# Side-chain recognition between a minibinder and a ferredoxin subunit

The target is the ferredoxin subunit of a nitrite reductase or ring-hydroxylating dioxygenase from Bacteroidota, or possibly one domain of it.

Target sequence: MRPVKSIYSLLACLVFLACSKDTQQRNPFLPEIGFRFDINLNLPLYSPLLTQGNPVFLDNAAVGIRGVFVMNTGFELYRAFEASCPNHAPNSCSTLELDGQVARCSCEDYEYSLFTGQMLNRPDTEERLYDLLEYRANRSGNIVTIQN

Starting binder: SEYDFLVDAIDYALASTPEEKRKYREEVKEALEKIVERLKDKSKEEALEKARKTWPKFVKVDKKAFEKEYGVTEEGFEEAGKLLIDVLKEVLQ

This is the structural model for those sequences.
């Protein structure tokens, strides 16, 4: 995998010229929605986030499309991923289910890493398949802010 | 965007020239410097211990996908992990 910094420079210029658009849709199946949710790490519900590799599912209609998985990666970085499978429009089987540090879509058994967001069992197909939709996660003090 | 220094360390291992290796090493260093600024209240040994514990978990989860999609070898993962620890030690000085 090669970094795409030169491509980002070109894309940044284009986004600047179209700055009245709030968000460019990153994934064809999943709408971009704005939200902010503050996790208070002092609450027992969120104590798994104090150690690496223990994700929490934010199952809240105001957070993400189908909720958000948040994990302390142990590299002093929190990552937050949309719980709706990135390879379908939301449907009855497409809310991802946690298994350790892996999220799995029961529709097609697609699996995704909560360390990187990447699909782990990419099939040998011509169809483009997407990795997890990621949201911003930033810790300040005892608060982890998840937002898009 | 994201602090994807894990991928930067893999790019270091995949780099074929010394110039590219120096570039990716510098990118890992820049990412870790930002991370360490957020760690001002943690001891150096605590940060290193966390990195040493997490790297094997990441490898266990993501290795097969990186091997299949990008051709990273077992030796490449070892090199990337060593780089992360060496650079983190440097930044924590």
């Amino acid at each position: 995998m090669r970094p795409v910094k030169s491509i980002y420079s070109l894309l940044a210029c284009l986004v600047f010229l179209a700055c009245s658009k709030d968000t460019q849709q990153r994934n064809p199946f999943l709408p971009e929605i704005g939200f902010r949710f503050d996790i208070n790490l002092n609450l027992p519900l969120y104590s798994p986030l104090l150690t690496q590799g223990n994700p929490v599912f934010l199952d809240n209609a105001a957070v993400g499309i189908r909720g958000v998985f948040v994990m302390n990666t142990g590299f002093e970085l929190y990552r937050a991923f949309e719980a709706s499978c990135p390879n379908h429009a939301p449907n009855s089987c497409s809310t991802l289910e946690l298994d350790g540090q892996v999220a799995r879509c029961s529709c097609e058994d697609y699996e995704y890493s909560l360390f990187t967001g990447q699909m782990l069992n990419r099939p040998d197909t011509e169809e483009r398949l997407y990795d997890l939709l990621e949201y911003r996660a930033n810790r300040s003090g005892n608060i982890v802010t998840i937002q898009n | 965007s994201e602090y994807d220094f894990l991928v930067d360390a893999i790019d270091y291992a995949l780099a074929s020239t010394p110039e590219e290796k120096r570039k990716y090493r510098e990118e890992v260093k820049e990412a870790l410097e930002k991370i360490v600024e957020r760690l001002k209240d943690k001891s150096k040994e605590e940060a290193l211990e966390k990195a040493r514990k997490t790297w094997p978990k990441f490898v266990k989860v993501d290795k097969k996908a990186f091997e299949k999609e990008y051709g990273v070898t077992e030796e490449g993962f070892e090199e990337a992990g060593k780089l992360l620890i060496d650079v983190l030690k440097e930044v924590l000085q």

All structures and outcomes described here are computed predictions, and none has been measured in the laboratory.

1. Y24->F removes a hydroxyl from a residue in the binder's helix 2 that has no stable contact with the target. Due to this mutation, the predicted interaction is severely undermined. F24 makes no stable contact either, but binder T54 and D62 lose hydrogen bonds to the target's T73 backbone and Q118, respectively. The hydroxyl may help indirectly, by supporting the binder's fold.

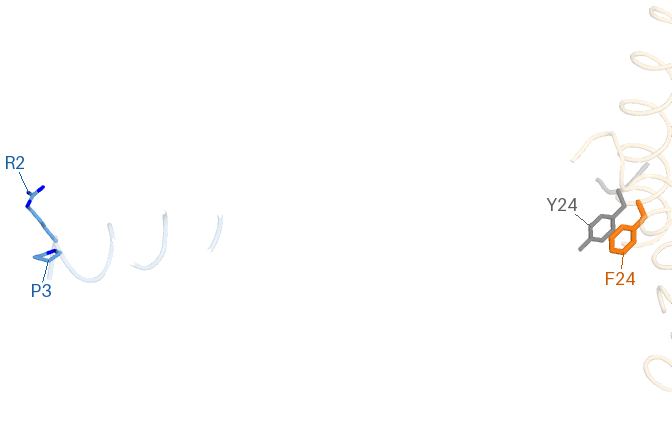
Y24->F is shown with target R2 and P3, with the old side chain gray, the new one orange and target residues blue. Only one of the repeated predictions is pictured each time, with dashes for its possible hydrogen bonds; the text follows the consensus of the predictions, so the two can differ.

2. E2->Y puts an aromatic ring in the binder's N-terminal loop, where the glutamate has no lasting partner on the target. With this mutation, modelled binding weakens sharply. The binder can no longer be placed reliably, so contacts cannot explain the loss.

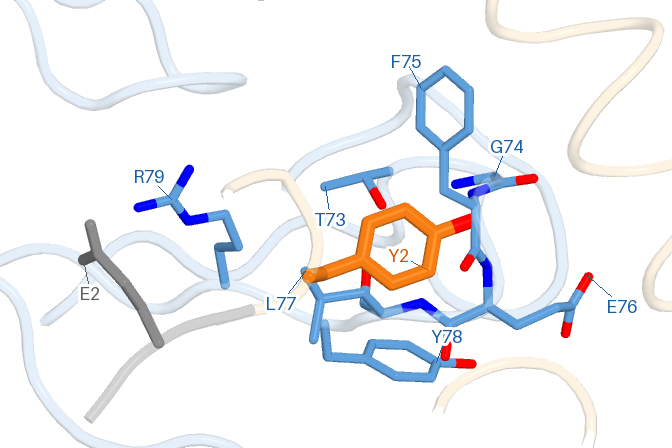
E2->Y is overlaid on the earlier pose beside target T73 through R79.

3. V61->L enlarges a helix 3 residue that rests against target S113 and F115. Incorporating it is expected to reduce affinity greatly. L61 keeps both partners and also reaches target Q101 and L120, but binder K42 loses its salt bridge to target E76, and binder D62 its hydrogen bond to target Q118. The added bulk probably shifts the helix at the expense of other contacts.

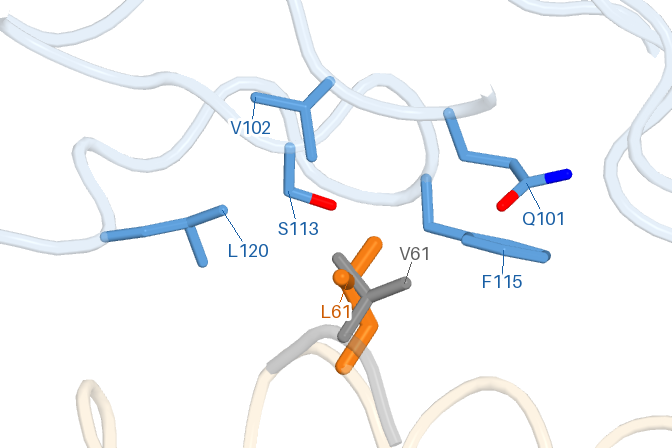
V61->L is shown with target Q101, V102, S113, F115 and L120.

4. Y70->I replaces a helix 3 aromatic residue that makes no persistent target contact. In this variant, interaction with the target is predicted to be strongly disfavoured. No dependable binding mode emerges, and the cause is unclear.

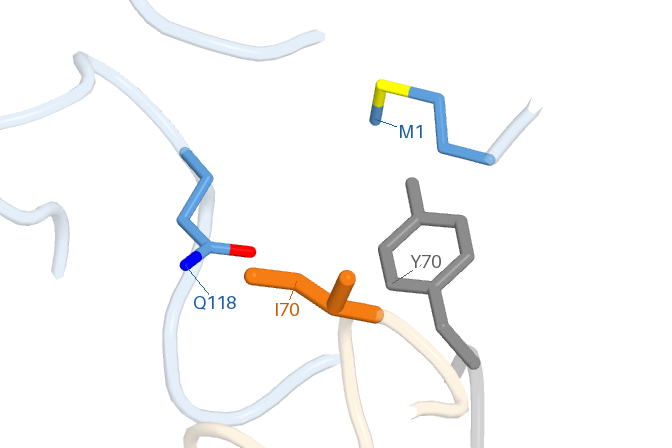
Y70->I is overlaid on the earlier pose with target M1 and Q118.

5. D4->E lengthens an acidic residue in the N-terminal loop that does not consistently touch the target. The result is computed to be a far looser binder than the best design so far. Its position on the target is uncertain. Since the charge is unchanged, the loop may depend on the shorter geometry of aspartate.

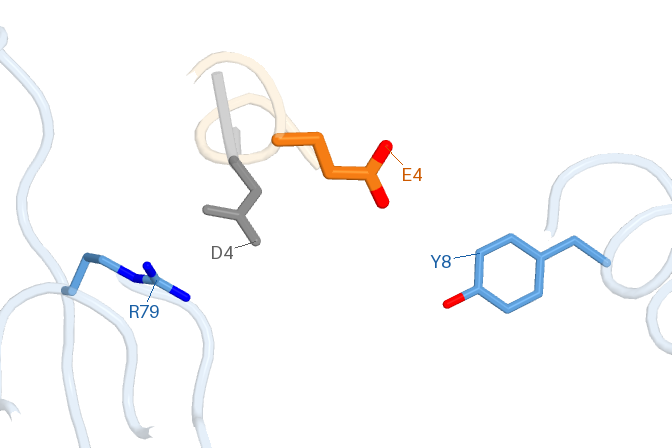
D4->E is overlaid on the earlier pose with target Y8 and R79.

6. Y24->E puts an acid in place of the helix 2 tyrosine, which has no steady target partner. Due to this mutation, the modelled interaction is badly undermined, and no reliable complex results. Since neither a bare ring nor a carboxylate substitutes for it, tyrosine may be needed for both its ring and its hydroxyl.

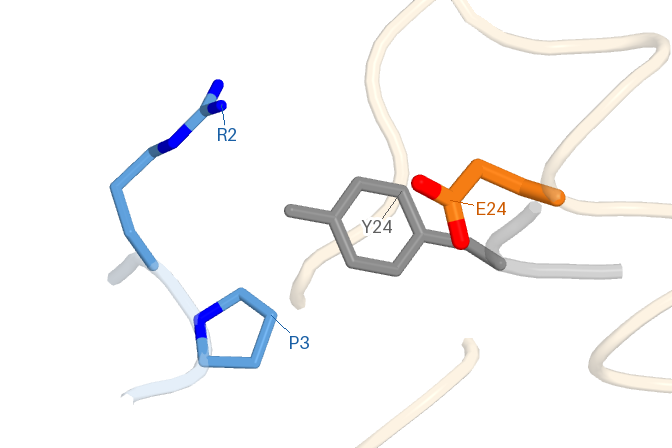
Y24->E is overlaid on the earlier pose with target R2 and P3.

7. L39->Q introduces an amide in the loop after helix 2, where the leucine lies against target E76. With this mutation, predicted binding weakens greatly. The binder's placement becomes doubtful, perhaps because glutamine cannot supply the nonpolar packing that organizes this loop.

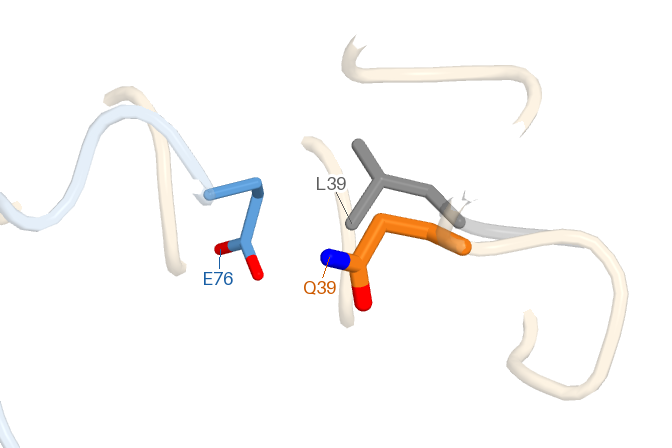
L39->Q is overlaid on the earlier pose beside target E76.

8. E27->K reverses the charge of a helix 2 residue without a stable target contact. Incorporating it is not expected to alter affinity appreciably, and it is not kept. K27 finds no steady partner either. Binder K42 loses its salt bridge to target E76, which suggests that this ion pair contributes little.

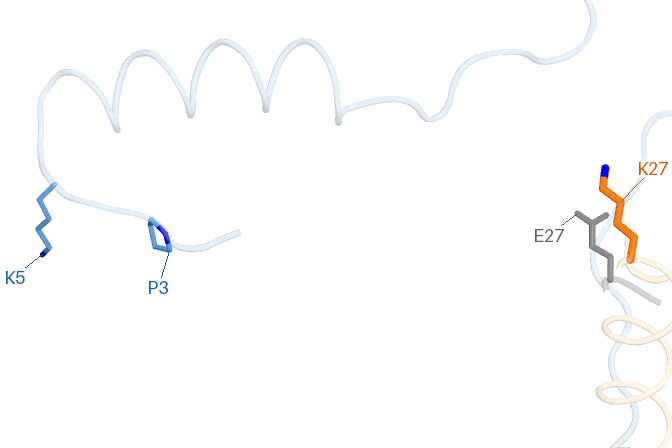
E27->K is shown with target P3 and K5.

9. L6->K places a charge in helix 1, where the leucine contacts target F75. In this variant, the computed interaction is heavily disfavoured, and the starting binder remains the best design so far. No trustworthy arrangement is found. A likely reason is the cost of removing water from a charged group in nonpolar surroundings.

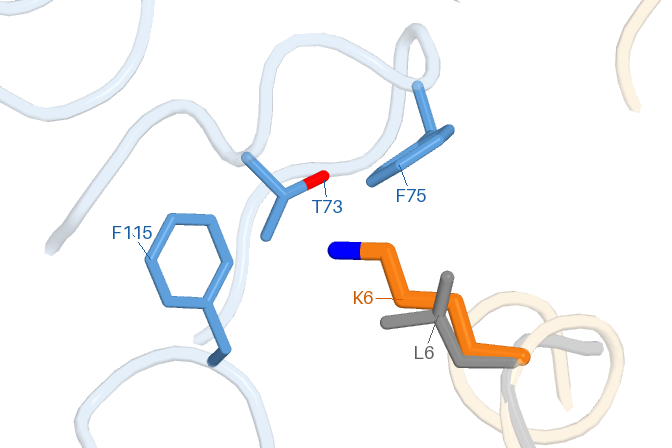
L6->K is overlaid on the earlier pose with target T73, F75 and F115.

10. F5->Y adds a hydroxyl to a helix 1 ring that sits against target F75. The result is predicted to be a far tighter binder than the best design so far, and the mutation is carried forward. Y5 retains F75, adds target L77 and hydrogen-bonds to the target's T73 backbone, a bond that binder T54 gives up. Binder E2 and K50 gain contacts with L77 and F75, respectively, while binder L39 and K42 stop packing against target E76. The hydroxyl plausibly anchors the ring while preserving its aromatic contact.

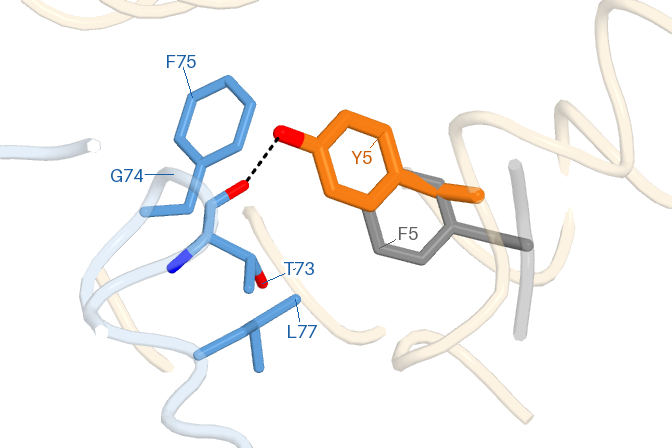
F5->Y is shown with target T73, G74, F75 and L77.

11. A47->S adds a hydroxyl to a helix 3 residue that only grazes target F75. Due to this mutation, the predicted interaction is greatly undermined. S47 touches F75 just as lightly, and binder L39 regains target E76, so the contacts do not account for the loss. Serine's lower helix propensity is one possible cause.

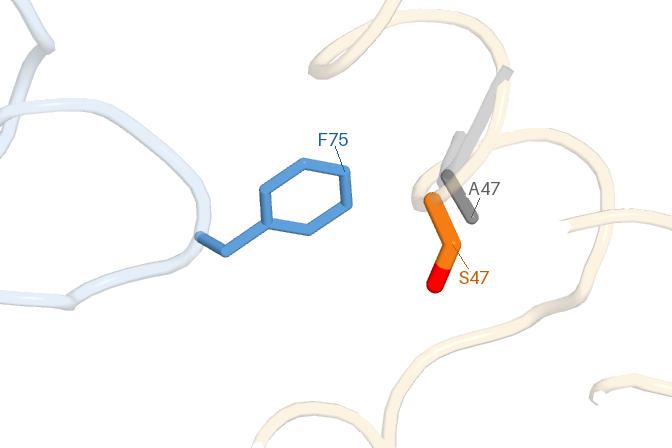
A47->S is shown with target F75.

12. V61->A trims the helix 3 residue that meets target S113 and F115. With this mutation, modelled binding holds roughly steady, and valine is retained. A61 touches only F115. Binder K64 gains a salt bridge to target E111 and contact with target L120, which may offset losses such as binder F58's contact with target T116. Alongside V61->L, which is made in the starting binder, this suggests that the site tolerates a smaller residue better than a larger one.

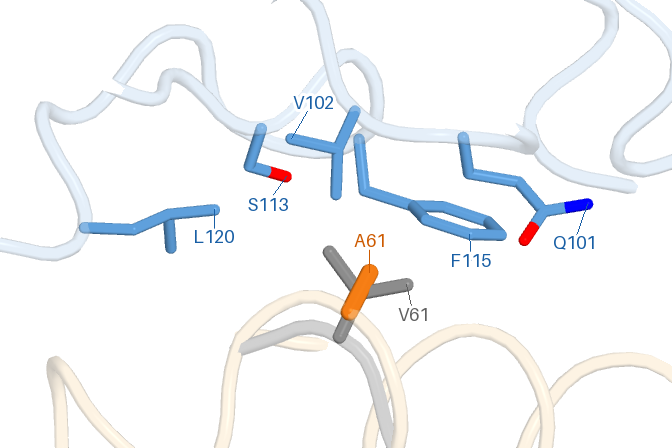
V61->A is shown with target Q101, V102, S113, F115 and L120.

13. T54->M lengthens a helix 3 residue that now only brushes target Q52, T73, G74 and F115. Incorporating it is expected to reduce affinity. M54 lies against Q52, which also bonds to the backbone of binder K50. However, binder Y5 loses its hydrogen bond to T73, and K50 loses target F75 and E76. Methionine may crowd the site where the tyrosine anchors.

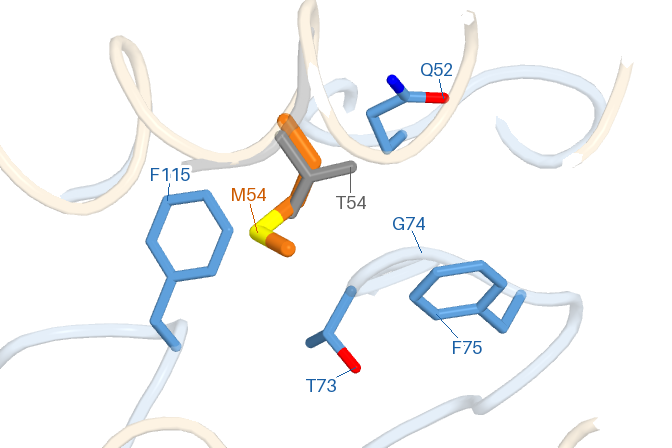
T54->M is shown with target Q52, T73, G74, F75 and F115.

14. K50->E reverses the charge of a helix 3 residue that contacts target F75 and forms a salt bridge with target E76. In this variant, interaction with the target is predicted to be favoured, and the mutation is carried forward with F5->Y. E50 gives up the salt bridge but stays against F75 and hydrogen-bonds to its backbone, while binder L39 returns to E76. A carboxylate paired with a backbone amide may be worth more here than the ion pair.

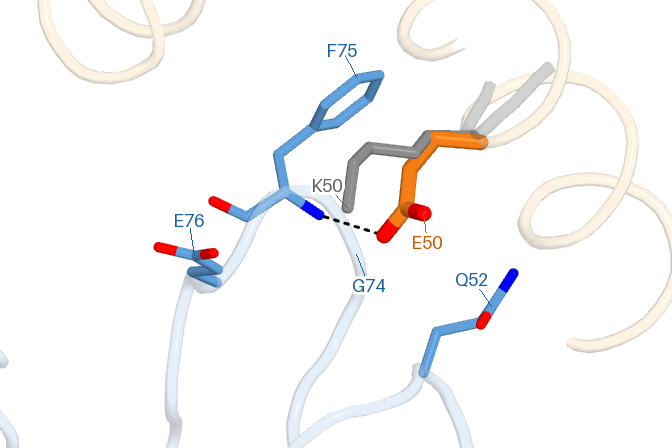
K50->E is shown with target Q52, G74, F75 and E76.

15. Y3->R replaces an N-terminal loop residue that lies against target L77 and hydrogen-bonds to the target's A137 backbone. The result is computed to bind about as tightly as the best design so far, and it is not kept. R3 trades those contacts for a salt bridge to target E134, but sits close to the target's positively charged R79. The gain and the costs appear to cancel.

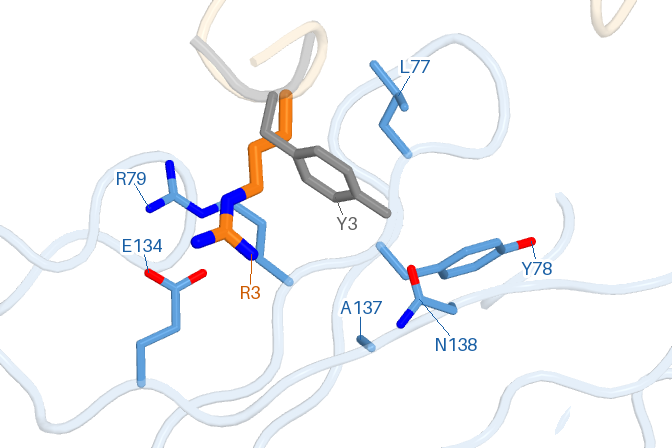
Y3->R is shown with target L77, Y78, R79, E134, A137 and N138.

The best design overall is F5->Y + K50->E. It is predicted to bind far better than the starting binder, through a confidently modelled interface.

Final binder: SEYDYLVDAIDYALASTPEEKRKYREEVKEALEKIVERLKDKSKEEALEEARKTWPKFVKVDKKAFEKEYGVTEEGFEEAGKLLIDVLKEVLQ

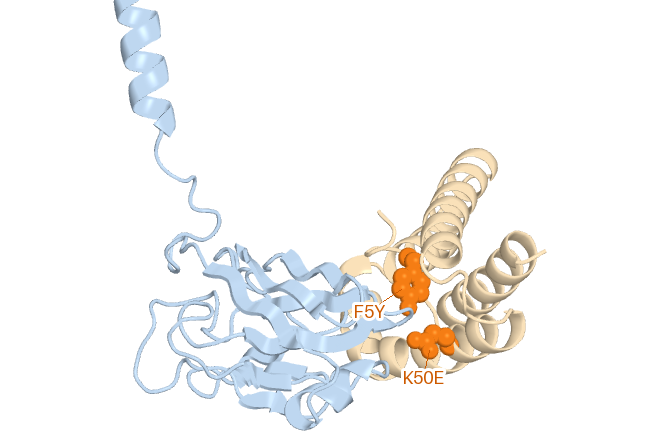
The final complex is shown with the target pale blue, the binder pale orange and the side chains that differ from the start as orange spheres.

The predictions favour a binder that surrounds target F75 and L77 and hydrogen-bonds to the nearby backbone. Tyrosine at binder position 5 and glutamate at 50 each combine packing with such a bond, supported by binder I35, R38, L39 and A51. Salt bridges to target E76 appear dispensable, and binder position 3 accepts either tyrosine or arginine.

Helix 3 covers a second patch. Binder K57, F58 and V61 meet target F115, binder D62 hydrogen-bonds to target S113, T116 and Q118, and binder K68 reaches target R122 and D124. Compact residues are favoured along this helix, with threonine at 54 and valine or alanine at 61.

The predictions argue against extra bulk at those two positions, and against polar replacements for binder L6, L39 and A47. They also favour keeping binder E2, D4, Y24 and Y70, where every mutation tried is costly even though none of these residues has a stable target contact in the starting design.